# Building a small binder against gluconolactonase, mutation by mutation

The target is gluconolactonase from Enterobacterales, an enzyme that hydrolyses gluconolactone to gluconate; the sequence used here may be only one of its domains.

Target sequence: MDGKDLTLRTTITETGKYGTGLALDAAASRLYVTNADGELVTIDTKTNKVLSRKKLDESKEHFFLNISLDPANHRAFITDSKQPQVLVVDTNNGNILQKIDVPESLAVLFNPARNEVYVTHRKEGTVSVIDAKSYKLLETIKTPTHPNSLALSPDGKTLYVSVKQASSREKEATDPDDVIRIALK

The site is mostly strand surface with loops at its edge. Target Y160, V161, V179 and I180 offer hydrophobic and aromatic surface. Target D175, D177 and D178 make one side acidic, while target R181 supplies a positive charge close by.

The binder is a 65-residue miniprotein. Its first strand runs alongside target V179 and R181, a loop at residues 7 to 13 follows target D177, and its second and third strands lie over target Y160.

Starting binder sequence: EYDRFSLFYSNGWNITRVEEESPENVTIYLSRTLPSGAIARLILRVRDGKPSSELDGVTPPARRR

Predicted starting complex, target first:
């Protein structure tokens, strides 16, 4: 029958259409998975067992896309293709701490070095910079085309954003995908 | 206000890791899930301020069991 590793692999990979976002808290041995049904799934990585599976906001339709963690403060930041907001969730109990109003969002990234959250908005061609203490929008950064993903330099002072072109296969070969590098202020 | 590095590849690559030794010497790892479920990987290297990219490989779809 299945072992621990196979059981977790079977649960996650065989229902892969569920898992839209993943975030690991290695120190706490927790893996968080968001899915298209607006659930947060919490997995104990020592045992590979699902600890909980919770719909975060049952009153509305959700399609969660991505998740980023602030493990030190037990927070998760979750984007959604169905709601123009980022959910802030207490990772200990699944309670909603805040709903941050932003345009339809794709990627999200927490920066512990600056206590900030970055969110991509594909349609607007922008990245929101949000204060993680007050949840206020600090800045909207214009990017080329369609920002897709986010990453930080190891020191947290530089934000990298991938941007994609329309799916027309670059008829003119003028604008391939790019990576934008932004010095954070 | 921002630097811009071309991947020479299109269709929605995700940054998975950044290694930054200096602003002029950066390695950026990217991936993309193909329709088959396989994961294609790219490496964007900035060396002495000059970008280059290469396909780093393809990981087959995850094993089922």
């Amino acid at each position: 029958m299945d072992g621990k590793d196979l059981t977790l692999r079977t649960t996650i990979t065989e229902t892969g259409k569920y898992g839209t976002g993943l975030a690991l808290d290695a120190a706490a041995s927790r893996l968080y998975v968001t899915n298209a049904d607006g659930e947060l799934v919490t997995i104990d990585t020592k045992t590979n067992k699902v600890l909980s599976r919770k719909k975060l906001d049952e009153s509305k339709e959700h399609f969660f896309l991505n998740i980023s963690l602030d493990p030190a403060n037990h927070r998760a930041f979750i984007t959604d293709s169905k709601q123009p907001q980022v959910l802030v969730v207490d990772t200990n109990n699944g309670n909603i701490l805040q709903k941050i109003d932003v345009p339809e969002s794709l990627a999200v990234l927490f920066n512990p070095a600056r206590n900030e959250v970055y969110v991509t908005h594909r349609k607007e061609g922008t990245v929101s910079v949000i204060d993680a203490k007050s949840y206020k929008l600090l800045e909207t950064i214009k990017t080329p085309t369609h920002p897709n993903s986010l990453a930080l330099s190891p020191d947290g002072k530089t934000l990298y954003v991938s941007v994609k072109q329309a799916s027309s296969r670059e008829k003119e070969a003028t604008d391939p995908d790019d990576v934008i590098r932004i010095a954070l202020k | 206000e921002y630097d811009r590095f071309s991947l020479f590849y299109s269709n929605g690559w995700n940054i998975t890791r950044v290694e930054e030794e200096s602003p002029e010497n950066v390695t950026i790892y990217l991936s993309r899930t193909l329709p088959s479920g396989a994961i294609a990987r790219l490496i964007l290297r900035v060396r002495d301020g000059k970008p280059s990219s290469e396909l780093d490989g393809v990981t087959p779809p995850a094993r089922r069991r």

Every structure and outcome here is computed: binding was estimated from predicted interface scores, and nothing has been measured. Each round changes the parent sequence, meaning the best design so far, and a variant replaces it only if its predicted affinity is higher.

## I15→N

The first round puts asparagine at I15, on the binder's second strand. Predicted affinity is much lower, and the parent sequence stays. I15 lies against target A151, Y160, V161, S162 and V179, while its backbone hydrogen-bonds to target S149. With N15 the model no longer places the binder reliably, so no new contacts can be read. A likely reason is that a polar side chain is poorly suited to this largely hydrophobic patch.

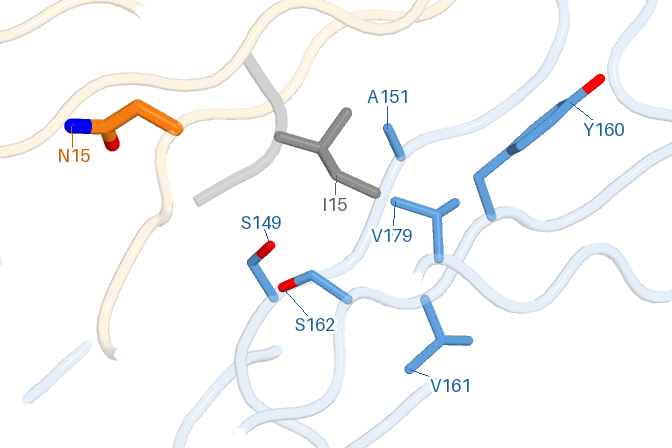
I15→N laid onto the parent pose, with the old side chain in gray, the new one in orange and target residues including A151, Y160, V161 and V179 in blue. Only one of the repeated predictions is pictured each time, with dashes for its possible hydrogen bonds; some don't hold up in repeat predictions, and the text doesn't count them.

## S10→D

Here the loop residue S10 becomes aspartate. Predicted affinity is higher, so D10 joins the parent sequence. S10 only grazes target D177; D10 pairs with it backbone to backbone, taking over a bond that the neighbouring Y9 made before. The count of such bonds is therefore unchanged, and an acidic side chain beside an acidic target residue is no obvious gain. The contacts leave this improvement largely unexplained.

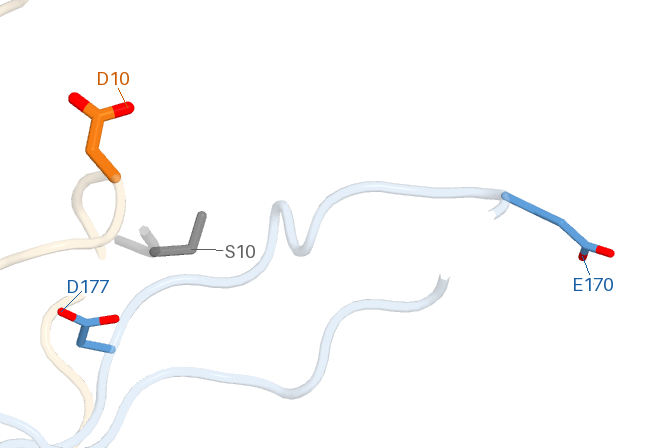
S10→D in the binder loop, with target residues E170 and D177.

## G12→N

G12, in the same loop, is replaced by asparagine. Predicted affinity is lower, and glycine is kept. The backbone bond from position 12 to target D177 survives, and N12 even adds a hydrogen bond to target K164. Meanwhile, binder L7 loses its packing against target V179. Glycine has no side chain, so the extra bulk may disturb the loop by more than the new bond repays.

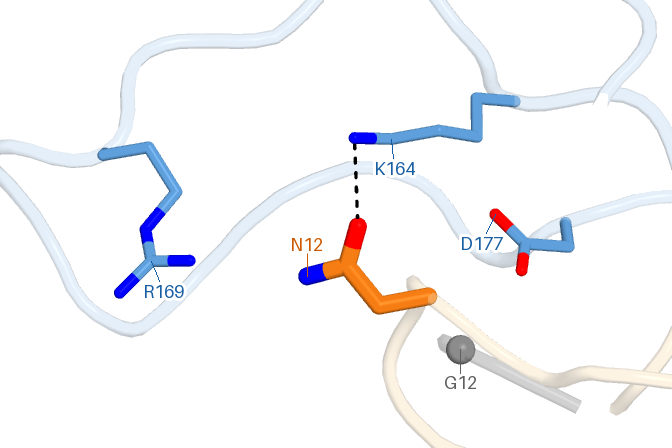
G12→N, with target residues K164, R169 and D177.

## N11→L

Next door, N11 is changed to leucine. Predicted affinity is much lower, and the mutation is dropped. In the parent sequence the N11 side chain hydrogen-bonds to the backbone of target A173. Leucine cannot form that bond, which probably matters in so polar a stretch. The modelled variant has no dependable position on the target, so its actual contacts remain unknown.

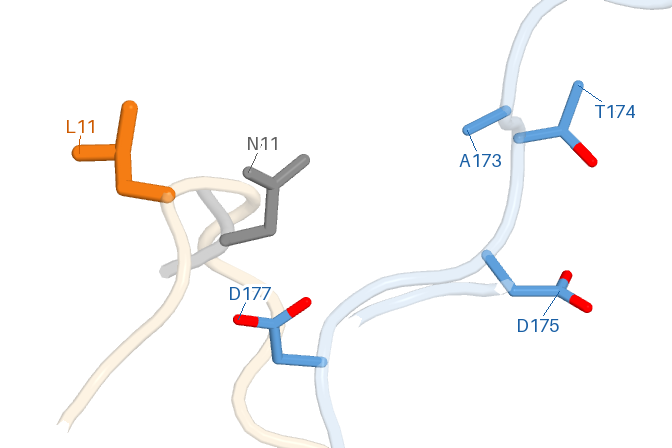
N11→L, with target residues A173, T174, D175 and D177.

## V26→A

This round trims V26, on the third strand, to alanine. Predicted affinity is higher, and A26 is carried forward. V26 packs against target Y160, whereas A26 makes only light contact with target Y160 and R181. Nearby residues gain: binder V18 now packs on target S153, and binder E20 packs on and hydrogen-bonds to target T158. Binder I15 gives up its contact with target V179. The smaller side chain may let its neighbours settle closer to the target.

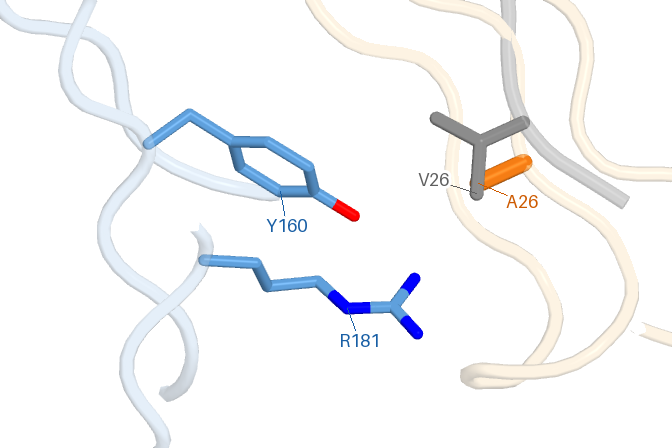
V26→A on the third strand, with target residues Y160 and R181.

## A62→P

A62, in the binder's C-terminal tail, becomes proline. Predicted affinity is higher, and P62 enters the parent sequence. A62 has no lasting contact with the target, and P62 merely brushes target L6, near the start of the target chain. So slight a touch hardly accounts for the gain. Proline does stiffen a backbone, which might help a loose tail, but the contacts cannot confirm it.

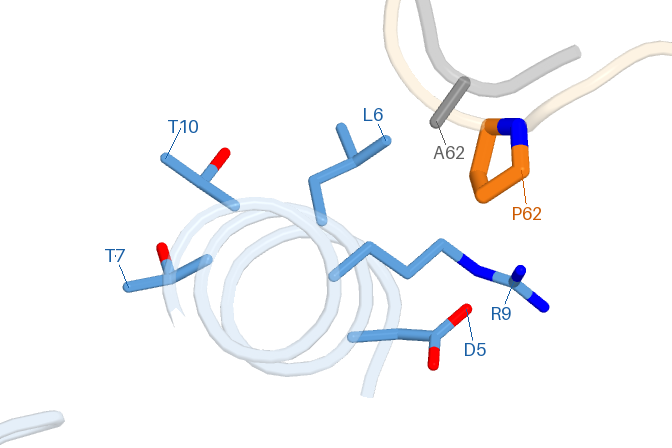
A62→P in the C-terminal tail, with target residues D5, L6, T7, R9 and T10.

## Y9→R/D10→E/N11→S/P62→A

Four mutations arrive together: three in the loop, plus a return to alanine at position 62. Predicted affinity is lower, and none is kept. R9 touches target P176 as lightly as Y9 did, and E10 retains the backbone pairing with target D177. S11 bonds to target D177 but gives up N11's hydrogen bond to the backbone of target T174 and its packing on target P176. A62 loses the faint contact with target L6. The loss could come from any of these changes, or from several.

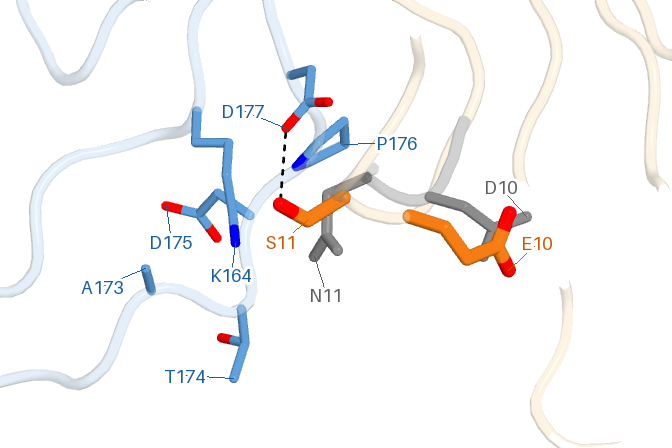
N11→S and D10→E from the four-mutation variant, with target residues including K164, A173, T174, P176 and D177.

## P62→D

Position 62 is tested alone, with aspartate replacing proline. Predicted affinity is much lower, and P62 remains. The only direct change at this position is the loss of the light touch on target L6, far too little to explain so large a drop. Aspartate brings a charge and lacks proline's rigidity, but which of these matters, if either, is unclear.

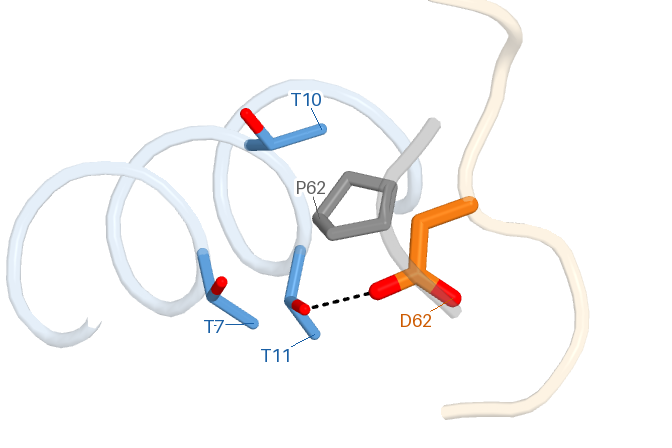
P62→D, with the old binder laid onto the new pose and target residues T7, T10 and T11.

## D3→N/L7→G/I28→Q/V46→F

This set spans the first strand, the loop and the third and fourth strands. Predicted affinity is much lower, and the parent sequence is unchanged. There, D3 forms a salt bridge with target R181, L7 packs on target D177 and V179, and I28 packs on target Y160; V46 has no steady target contact. The variant cannot be docked with any certainty. Lost charge and lost hydrophobic surface are both plausible causes, but the round cannot separate them.

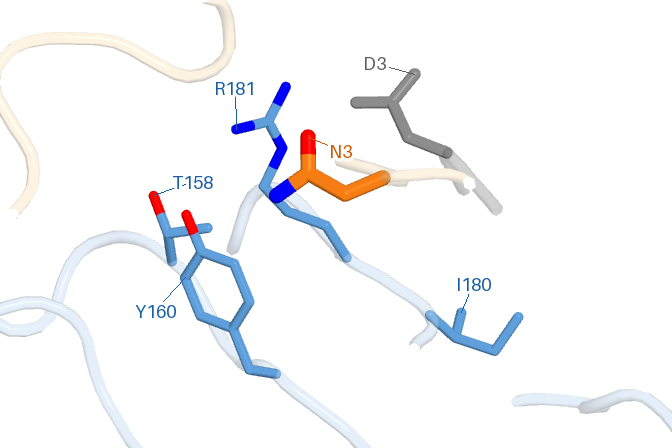
D3→N laid onto the parent pose, with target residues T158, Y160, I180 and R181.

## Y2→W/G12→P/I15→M/R63→E

Again four positions change at once. Predicted affinity is much lower, and all four mutations are discarded. Y2 packs on target P144 and I180, G12 bonds through its backbone to target D177, and I15 fills the patch around target Y160 and V161. R63 has no steady contact. No trustworthy placement emerges for the variant. Proline cannot donate a backbone hydrogen bond, which makes it a risky replacement for G12, but the blame cannot be assigned to one mutation.

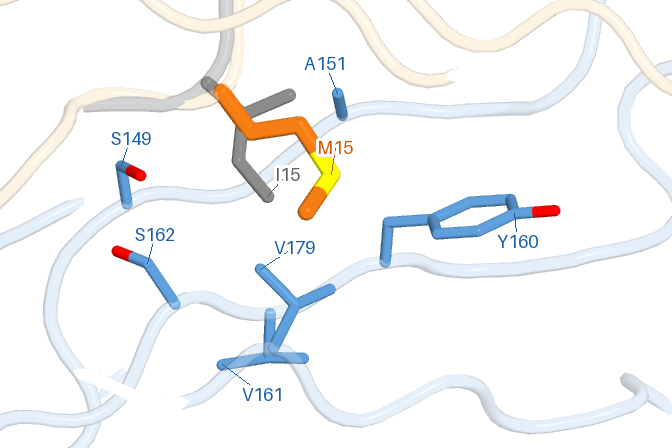
I15→M laid onto the parent pose, with target residues including A151, Y160, V161 and V179.

## S6→R/E20→T/L30→W/V46→D

These mutations cover all four strands. Predicted affinity is much lower, and the parent sequence holds. E20 is the busiest of the four, packing on target S153, T158 and Y160 and hydrogen-bonding to the last two, despite sitting near the like-charged target D155. S6 and L30 touch the target only lightly, and V46 not steadily at all. Threonine is shorter than glutamate and may not reach the same partners, but the variant's pose is too uncertain to check.

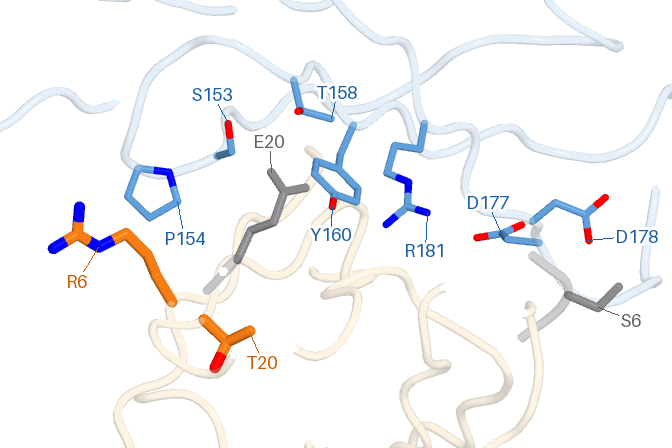
E20→T and S6→R laid onto the parent pose, with target residues including S153, T158, Y160, D177 and D178.

## D3→E

On the first strand, D3 is lengthened to glutamate. Predicted affinity is essentially unchanged, so the parent sequence keeps D3. E3 preserves everything that D3 does with target R181: the paired backbone bond, the packing and the salt bridge. Binder E20 loses its packing on target T158. Both acids carry the negative charge that suits an arginine, which fits the near-equal result.

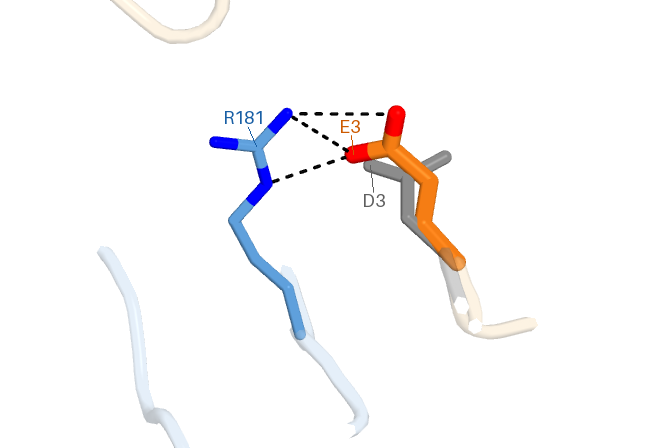
D3→E on the first strand, with target residue R181.

## I15→T

I15 is now changed to threonine. Predicted affinity is much lower, and isoleucine stays. Threonine is branched like isoleucine but smaller and more polar, so it probably covers less of the hydrophobic surface around target A151, Y160 and V161. The variant's position on the target is unresolved, leaving that as inference.

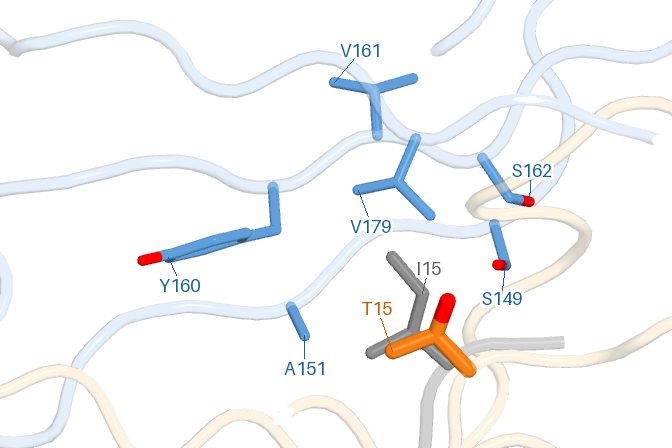
I15→T laid onto the parent pose, with target residues including S149, A151, Y160, V161 and V179.

## D3→E/Y9→R/P23→L/V46→I

This round combines four mutations, including the D3→E already seen alone. Predicted affinity is higher, and all four are carried forward. E3 repeats its salt bridge with target R181. L23 keeps the backbone bond that P23 made to target R181 and adds packing on that residue, while I46 grazes it. R9 still barely meets target P176. On the debit side, binder E1 now lies near the like-charged target E139, and E20 no longer packs on target Y160. Greater hydrophobic contact from L23 may contribute, but the credit belongs to the set.

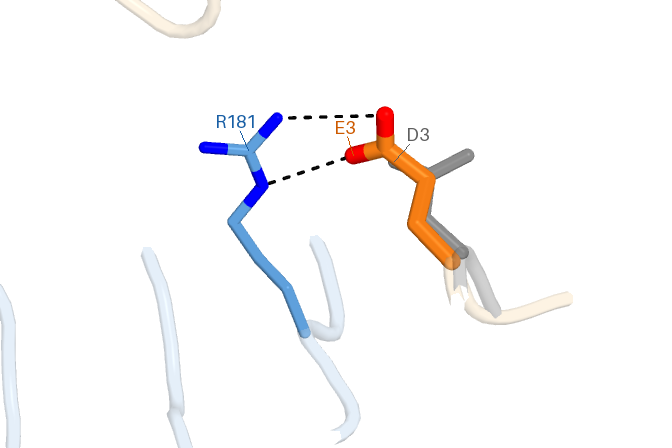
D3→E from the four-mutation variant, with target residue R181.

## R9→F

The new R9 is replaced by phenylalanine. Predicted affinity is lower, and arginine is retained. Both side chains make only marginal contact with target P176, and binder L7 even gains packing on target D178. The contacts do not explain the decline.

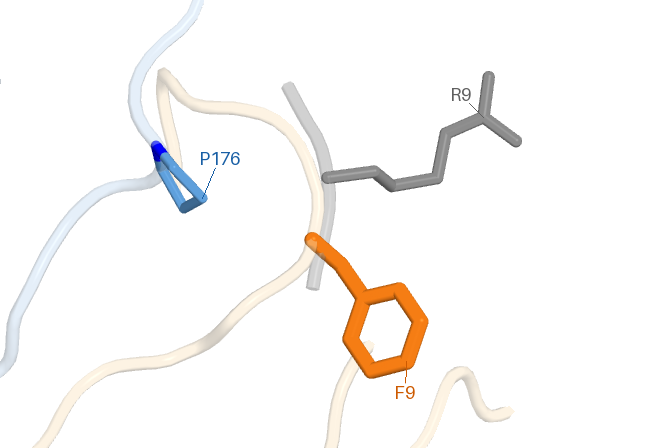
R9→F in the binder loop, with target residue P176.

## L7→A

L7, at the start of the loop, is cut back to alanine. Predicted affinity is much lower, and leucine stays. A7 keeps the paired backbone bond with target D177 but loses the packing on target D177 and V179. Binder S6 also loses its hydrogen bond to target D178. With the backbone bond intact, the missing hydrophobic bulk is the likelier cause.

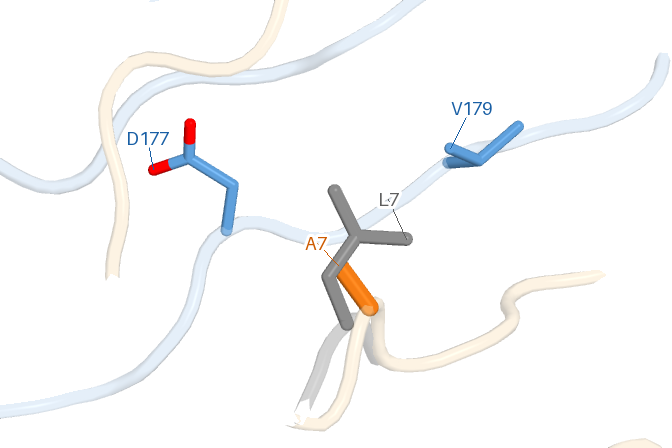
L7→A, with target residues D177 and V179.

## E3→N

E3 is exchanged for asparagine. Predicted affinity is lower, and glutamate remains. N3 holds the backbone pairing and still hydrogen-bonds to target R181, but the salt bridge and packing are gone. The like-charge approach of binder E1 to target E139 also disappears, without rescuing the result. An uncharged side chain is probably a weaker partner for arginine.

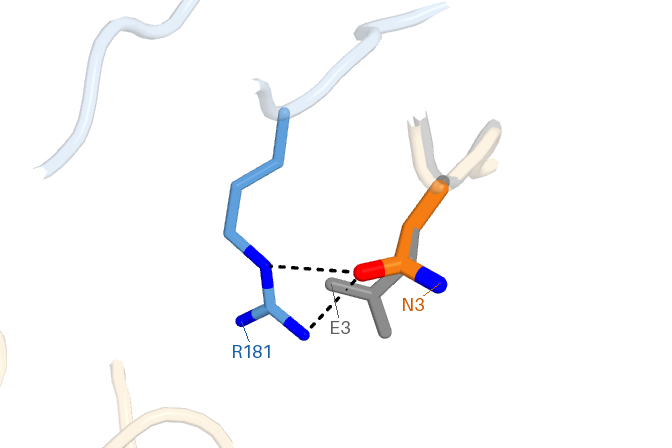
E3→N on the first strand, with target residue R181.

## The final design

The best design overall is the one reached with D3→E/Y9→R/P23→L/V46→I, which also carries S10→D, V26→A and A62→P. Its predicted affinity is much higher than that of the starting binder.

Final binder sequence: EYERFSLFRDNGWNITRVEEESLENATIYLSRTLPSGAIARLILRIRDGKPSSELDGVTPPPRRR

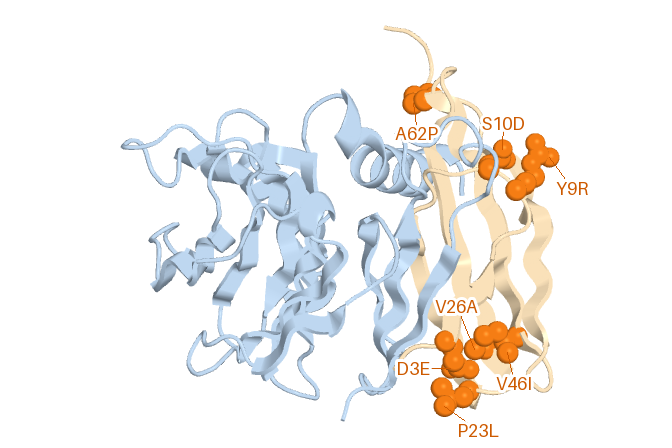
The whole final complex, with the target in pale blue, the binder in pale orange and the side chains that differ from the start as orange spheres.

## What this target wants from a binder

The predictions favor a hydrophobic anchor at position 15, facing target A151, Y160 and V161. Isoleucine is the best residue tried: asparagine and threonine each fail alone, while methionine was tested only in company. Position 7 also wants hydrophobic bulk against target V179, since alanine keeps the backbone bond and still does much worse.

Position 3 calls for a negative charge to meet target R181. Aspartate and glutamate perform alike there, and asparagine falls short.

In the loop facing target D177, the predictions favor glycine at position 12 and asparagine at 11. Leucine at 11 is costly; serine there was tried only within a losing set. Aspartate at 10 beats serine, and arginine at 9 beats phenylalanine, though the contacts explain neither preference.

Bulk is not welcome everywhere: alanine at 26 is favored over valine, even beside target Y160. Proline at 62 is preferred to alanine and strongly to aspartate, for reasons the contacts do not show. Leucine at 23 and isoleucine at 46 came in with a winning set, so their separate value is open.

What to avoid, then, is polarity at position 15, lost bulk at 7, lost charge at 3 and added side chains at 12. New hydrogen bonds are no guarantee of a gain, as G12→N shows.